Engineer: At the heart of this site is a loop arginine, on a MoaD/ThiS family protein from an uncultured archaeon. The target sequence is MERNGTRETGRPGRPDIRLDGRKTAVVGRPGSVRELLALLKISPQEALVRVDGKIRPDGFGLAGAKKVEIIRVVFGG

The starting antibody Fv is VH: QVQLVQSGGGVVQPGRSLKLSCLASGYTFDLYKMNWVKQRPGRGLEWIGRIRPSNGETHYNQDFKDRFTISRDKSKNTLYLQMNSLRPEDTAVYYCARDTVTGLADWGQGTLVTVSS VL: DIQMTQSPSTLSASVGDRVTITCKASENVDKILSWYQQKPGKAPKLLIYGASSLETGVPSRFSGSGSGTDFTLTISSLQPDDFATYYCGQEYSETDTFGQGTKVEVK

The predicted pose of the binder on its target:
Amino acid sequence: MERNGTRETGRPGRPDIRLDGRKTAVVGRPGSVRELLALLKISPQEALVRVDGKIRPDGFGLAGAKKVEIIRVVFGG
Amino acid sequence: QVQLVQSGGGVVQPGRSLKLSCLASGYTFDLYKMNWVKQRPGRGLEWIGRIRPSNGETHYNQDFKDRFTISRDKSKNTLYLQMNSLRPEDTAVYYCARDTVTGLADWGQGTLVTVSS
Amino acid sequence: DIQMTQSPSTLSASVGDRVTITCKASENVDKILSWYQQKPGKAPKLLIYGASSLETGVPSRFSGSGSGTDFTLTISSLQPDDFATYYCGQEYSETDTFGQGTKVEVK
């Protein structure tokens, strides 16, 4: 029986967060891409963020997200 | 430098209301969730709730949801705890705390509330 | 809500002792478990996050371990500054909860 031990009503859950491919622990509960980047001290101008396979702007909400990938953009440093 | 400076405590009679303040500085206020934590004298820590300052969305410990309200004023970088229908068991120190990447790393100094006849 | 139970409630120790405090969660909290230190009249201070990671500025004599429901805080050689009350707390669920505390006091 599929008991409600699932996270269907416990959202926002804890997405799998990756920074440049590495799993990254984030204990705070960011509500948006911008909040996540702030927690990690990353400027929105220096990273692309992919939420569940799609690049999203910094205003995009993270409720229900399962995987979040942050890809830093470095163009000569 | 992150600072959380608390105010608004005091001695009040049962049944009255009190509003606590937590003034934040040293960071972009609306980008980090904020929490209130209660500690009765000689007792442990009890989480009251959390607010997302950007939109005001809250989540509460059910034990407090009916009498306590968390709010903020973004223009003043201030977090509030409205406590209504106060009882003697609400006598406690109340802390504000900021969510960080590591959890509750930034805490205010605490505000004592005493509910006594 | 996820209940957090600490053991022991009080612990008497001497400087130099190895101190071990346990925390048990009523449900799986993965590794989303923190340890805090609190001294009288002061706010809690975060020591350990993610079960085993040291917060910046915390001495290396503090360590944490565990996953799921069983967690341990260890102080390898107790120092005078370490007499305090310690709390575990979980942030896995929407409702944060804390253990009842462990007071480490002078023997």

Analyst: That arginine is R29. Numbering is sequential along each chain; antibody residues are marked VH or VL, and unmarked ones are the target's. All structures and outcomes here come from computation, with nothing measured at the bench.

R29 forms a salt bridge with VL E94 and hydrogen bonds with VH K33 and the CDR-L3 backbone. CDR-H3 pairs backbone to backbone with V27 and G28. On the neighboring helix, CDR-H1 covers R34, A38 and L39, while VH R52 and VH S54 engage E35.

Engineer: What happens with VH D99S+T102A and VL I32L together?

Analyst: Predicted affinity falls sharply. Originally VH D99 rests against G28, VH T102 grazes V27, and VL I32 lies against R14. The variant cannot be placed reliably, so its contacts are unknown and no single mutation can be blamed.

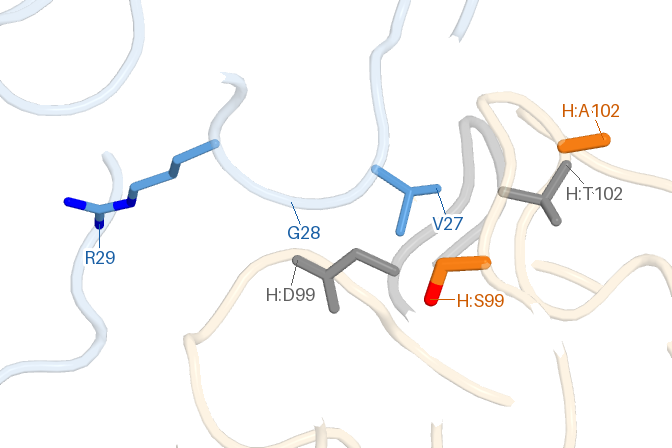
VH D99S+T102A near target V27, G28 and R29, with old side chains gray, new ones orange and target residues blue. These views use one predicted model apiece and draw its polar contacts as dashes; the text counts only contacts that most of the models share.

Engineer: And VH T100N, in CDR-H3?

Analyst: It ranks far worse, with no dependable binding mode. VH T100 bonds to G28 through its backbone, which asparagine could also do, so the branched threonine may help hold the loop's shape.

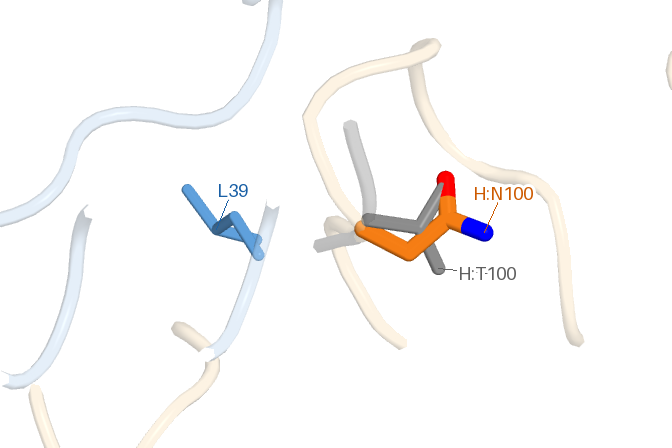
VH T100N overlaid on the earlier pose, with target L39.

Engineer: How does VL E94W fare in CDR-L3?

Analyst: It brings a predicted gain and becomes the incumbent. The salt bridge to R29 goes, but tryptophan settles against P12, and VL Y92 picks up R11. Aromatic rings pair well with proline, and that contact may outweigh an exposed charge pair.

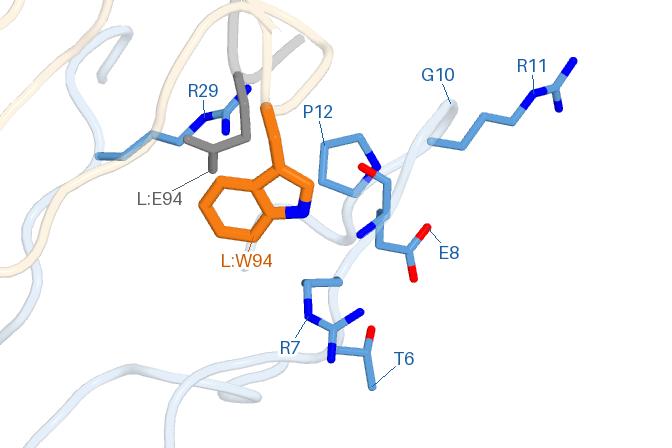
VL E94W with target residues including R11, P12 and R29.

Engineer: What about VH G103T on that background?

Analyst: The calculation strongly disfavors it. VH G103 only brushes V27, and the variant's placement is uncertain. Threonine may crowd CDR-H3 or prevent a backbone bend that glycine allows.

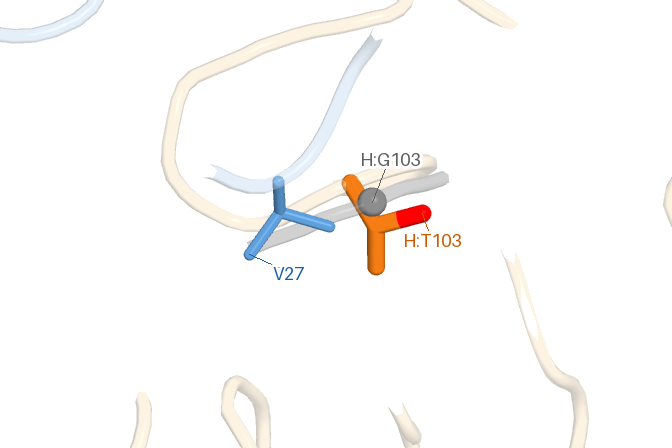
VH G103T beside target V27.

Engineer: And VH R52F, in CDR-H2?

Analyst: A large predicted loss, with no trustworthy pose. VH R52 lies against G31 and forms a salt bridge with E35. Phenylalanine offers that carboxylate neither charge nor hydrogen bonds, a plausible cause.

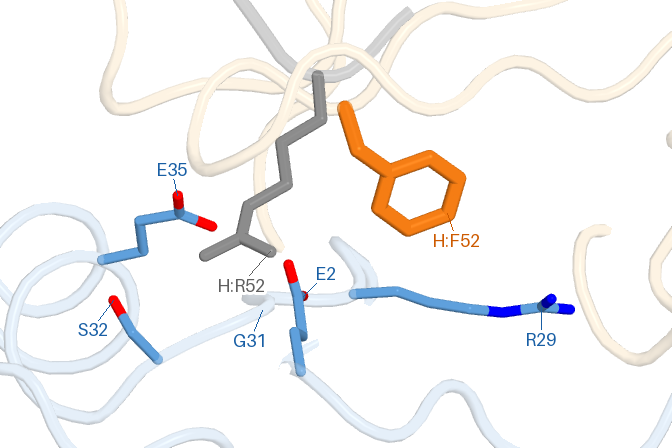
VH R52F overlaid on the earlier pose, with target residues including R29, G31 and E35.

Engineer: Suppose the incumbent takes VL W94D?

Analyst: Predicted affinity decreases steeply, and the complex is no longer modelled with confidence. Aspartate is probably too small and polar to replace the ring against P12.

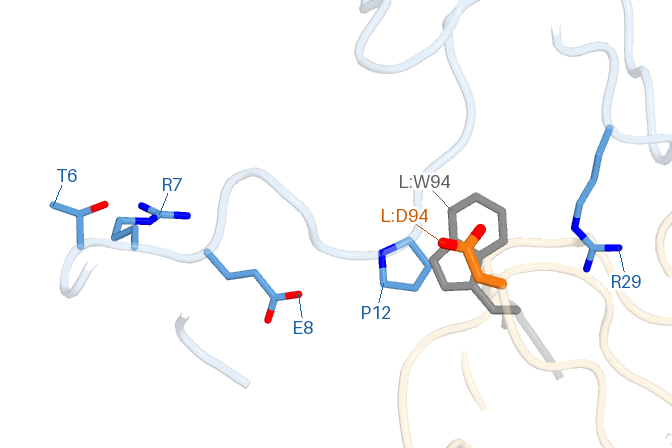
VL W94D with target residues including P12 and R29.

Engineer: What does VH R50W+N55T+D99L do?

Analyst: It ranks far below the incumbent. VH R50 sits near the like-charged R29, VH N55 skims E2, and VH D99 lightly touches G28, R29 and L39. Removing a repulsion sounds helpful, but no reliable pose emerges, and the three effects cannot be separated.

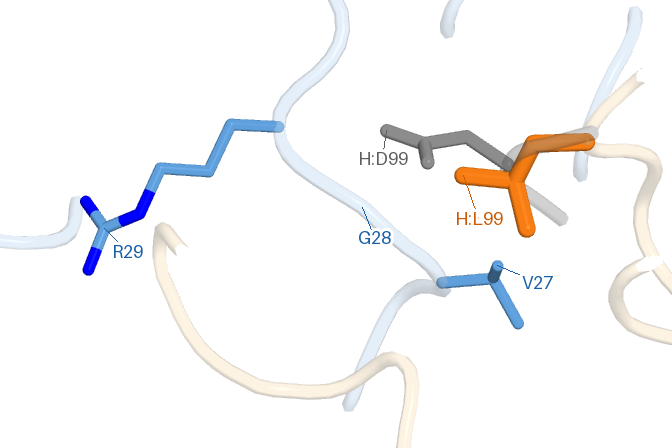
VH D99L with target V27, G28 and R29.

Engineer: And VH L31Y+D99I with VL I32W?

Analyst: This combination is heavily disfavored by the calculation. It enlarges VH L31 against R34 and A38 and VL I32 against R14, and removes the VH D99 charge near R29. Crowding is possible, but with the pose unresolved the cause stays open.

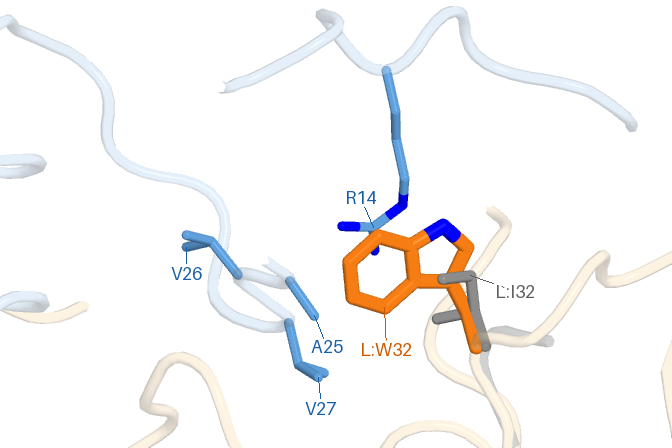
VL I32W overlaid on the earlier pose, with target R14, A25, V26 and V27.

Engineer: How about VH N55D alone?

Analyst: Predicted affinity falls a long way, leaving no credible pose. The new negative charge might repel E2, though the original contact is too faint to explain much.

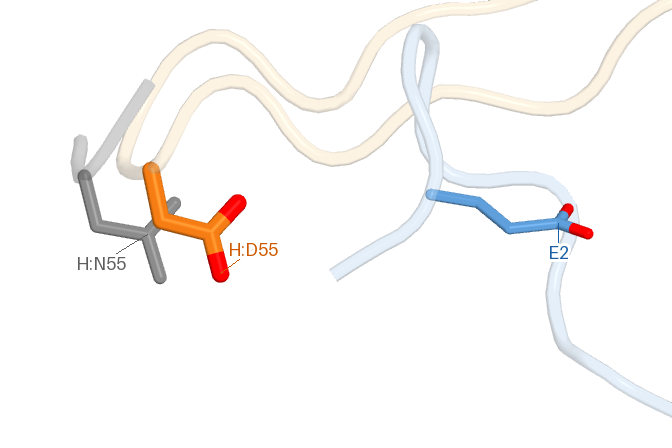
VH N55D near target E2.

Engineer: What comes of VH K33N, in CDR-H1?

Analyst: Predicted affinity rises sharply, making this the incumbent. Asparagine keeps lysine's hydrogen bond to the R29 backbone. VH D99 sits more firmly against G28, while VL Y92 loses R11. The likely benefit is a shorter, neutral donor that makes the same bond without bringing positive charge near an arginine.

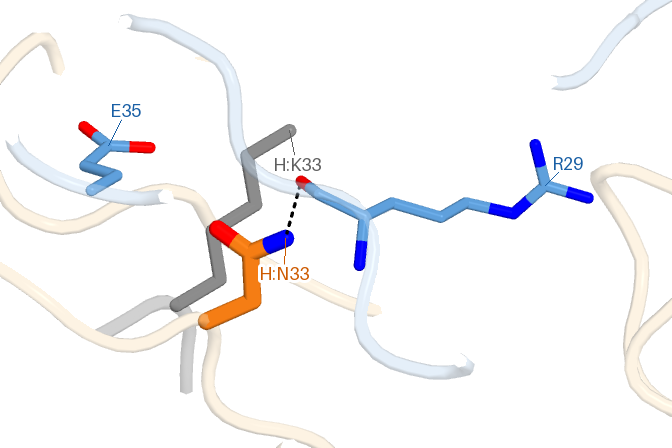
VH K33N with target R29 and E35.

Engineer: And VL V29I, in CDR-L1?

Analyst: It ranks worse. Neither side chain makes a steady contact with the target, so the contacts do not explain the result.

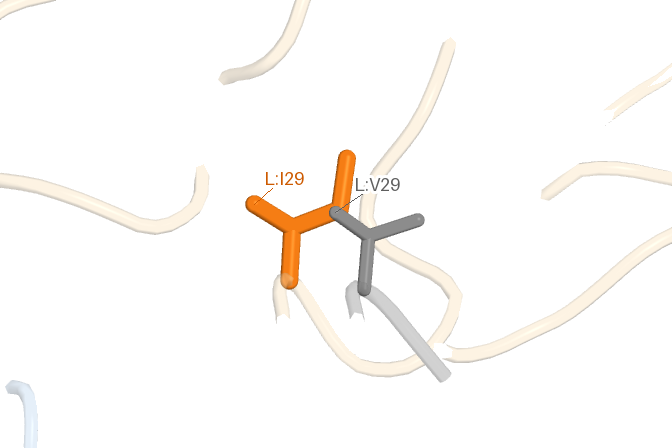
VL V29I, with no target residue close enough to draw.

Engineer: How does VL W94D behave now that VH N33 is present?

Analyst: It gives a large predicted loss here too. Tryptophan now lies against both P12 and R29, and aspartate trades that for a salt bridge with R29. VH R52 also leaves G31 and bonds to the R29 backbone. Both acids tried at this position rank below tryptophan, suggesting that broad surface matters more than charge.

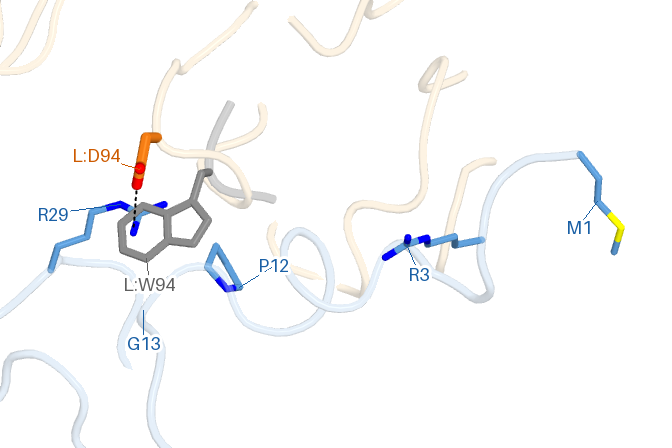
VL W94D with target residues including P12, G13 and R29.

Engineer: What about VH Y32F with VL K31E+E91Q?

Analyst: Predicted affinity increases, and all three enter the incumbent. VH F32 loses the hydrogen bond to the A38 backbone but stays against A38 and L39. VL E31 forms a salt bridge with R11, where lysine had no steady contact. VL Q91 keeps the backbone-mediated bonds to R14 and R29 and the contact with V27. The new charge pair is an appealing explanation, but no variant isolates it.

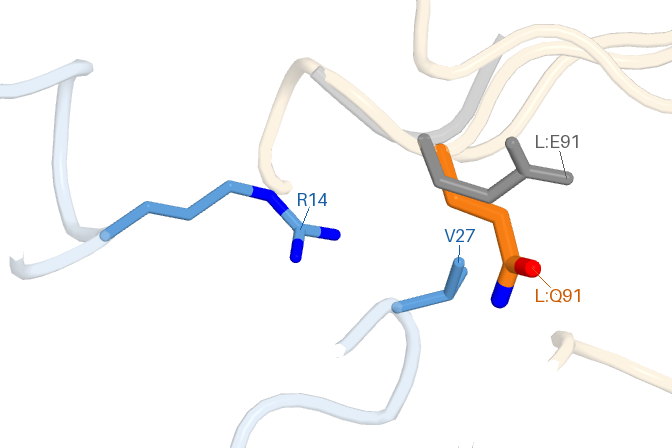
VL E91Q with target R14 and V27.

Engineer: And VH V101Y, in CDR-H3?

Analyst: The calculation disfavors it. Tyrosine still meets V26 and L39 and keeps the backbone bond to V27. The unchanged contacts give no clear reason, though compact valine may fit this hydrophobic patch better.

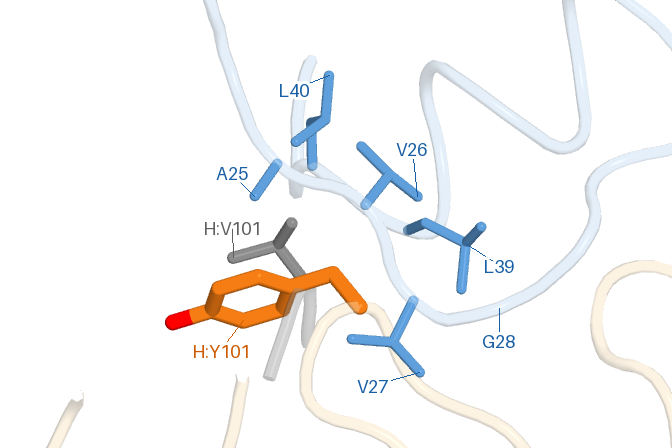
VH V101Y with target residues including V26, V27 and L39.

Engineer: What does VH R52K do?

Analyst: It ranks far worse. Lysine keeps the salt bridge with E35 but loses arginine's close fit against G31 and E35. Since phenylalanine also loses, the position seems to need both positive charge and the broad, flat guanidinium group.

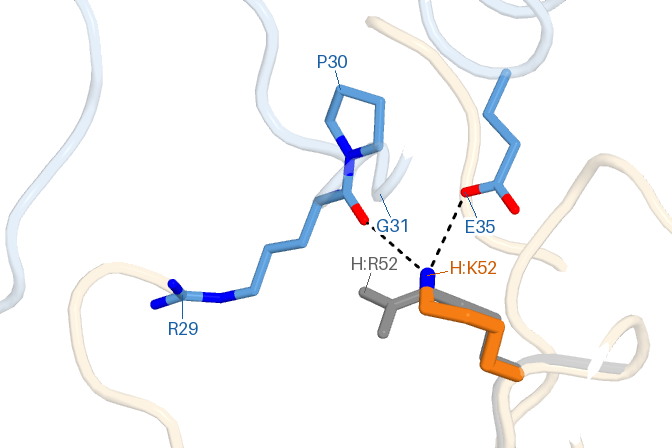
VH R52K with target R29, P30, G31 and E35, the old binder overlaid on the new pose.

Engineer: Which design comes out best overall?

Analyst: The one carrying VH Y32F+K33N and VL K31E+E91Q+E94W. Its predicted affinity is far above the start's, and its interface is modelled confidently. Its sequence is VH: QVQLVQSGGGVVQPGRSLKLSCLASGYTFDLFNMNWVKQRPGRGLEWIGRIRPSNGETHYNQDFKDRFTISRDKSKNTLYLQMNSLRPEDTAVYYCARDTVTGLADWGQGTLVTVSS VL: DIQMTQSPSTLSASVGDRVTITCKASENVDEILSWYQQKPGKAPKLLIYGASSLETGVPSRFSGSGSGTDFTLTISSLQPDDFATYYCGQQYSWTDTFGQGTKVEVK

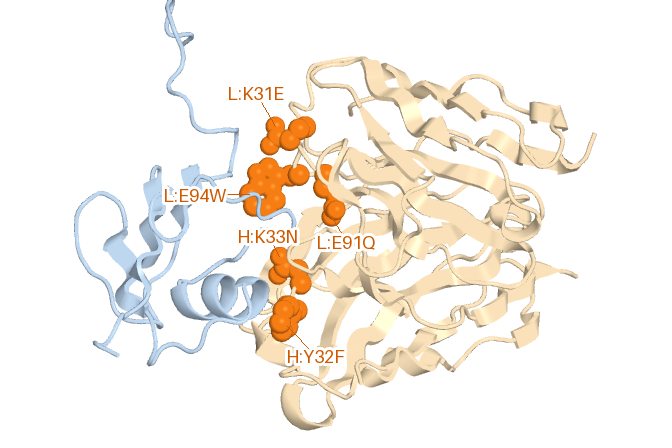
The final complex, with the target pale blue, the binder pale orange and the mutated side chains as orange spheres.

Engineer: So what does this target want from a binder?

Analyst: Around R29, the predictions favor a short neutral donor at VH 33 and a large aromatic at VL 94, which finally lies against G13 and R29 while VL Y92 covers R11 and P12. They favor arginine at VH 52 for E35, supported by VH S54, and a CDR-H3 that keeps VH T100, V101 and G103 along the V26 to G28 stretch.

The best model also has hydrophobic VH L31 and F32 against the helix, and acidic VL D30 and E31 paired with R11, though their individual contributions are untested. The predictions argue against acids at VL 94 or VH 55, lysine at VH 33, lysine or phenylalanine at VH 52, and extra bulk at VH 101 or 103.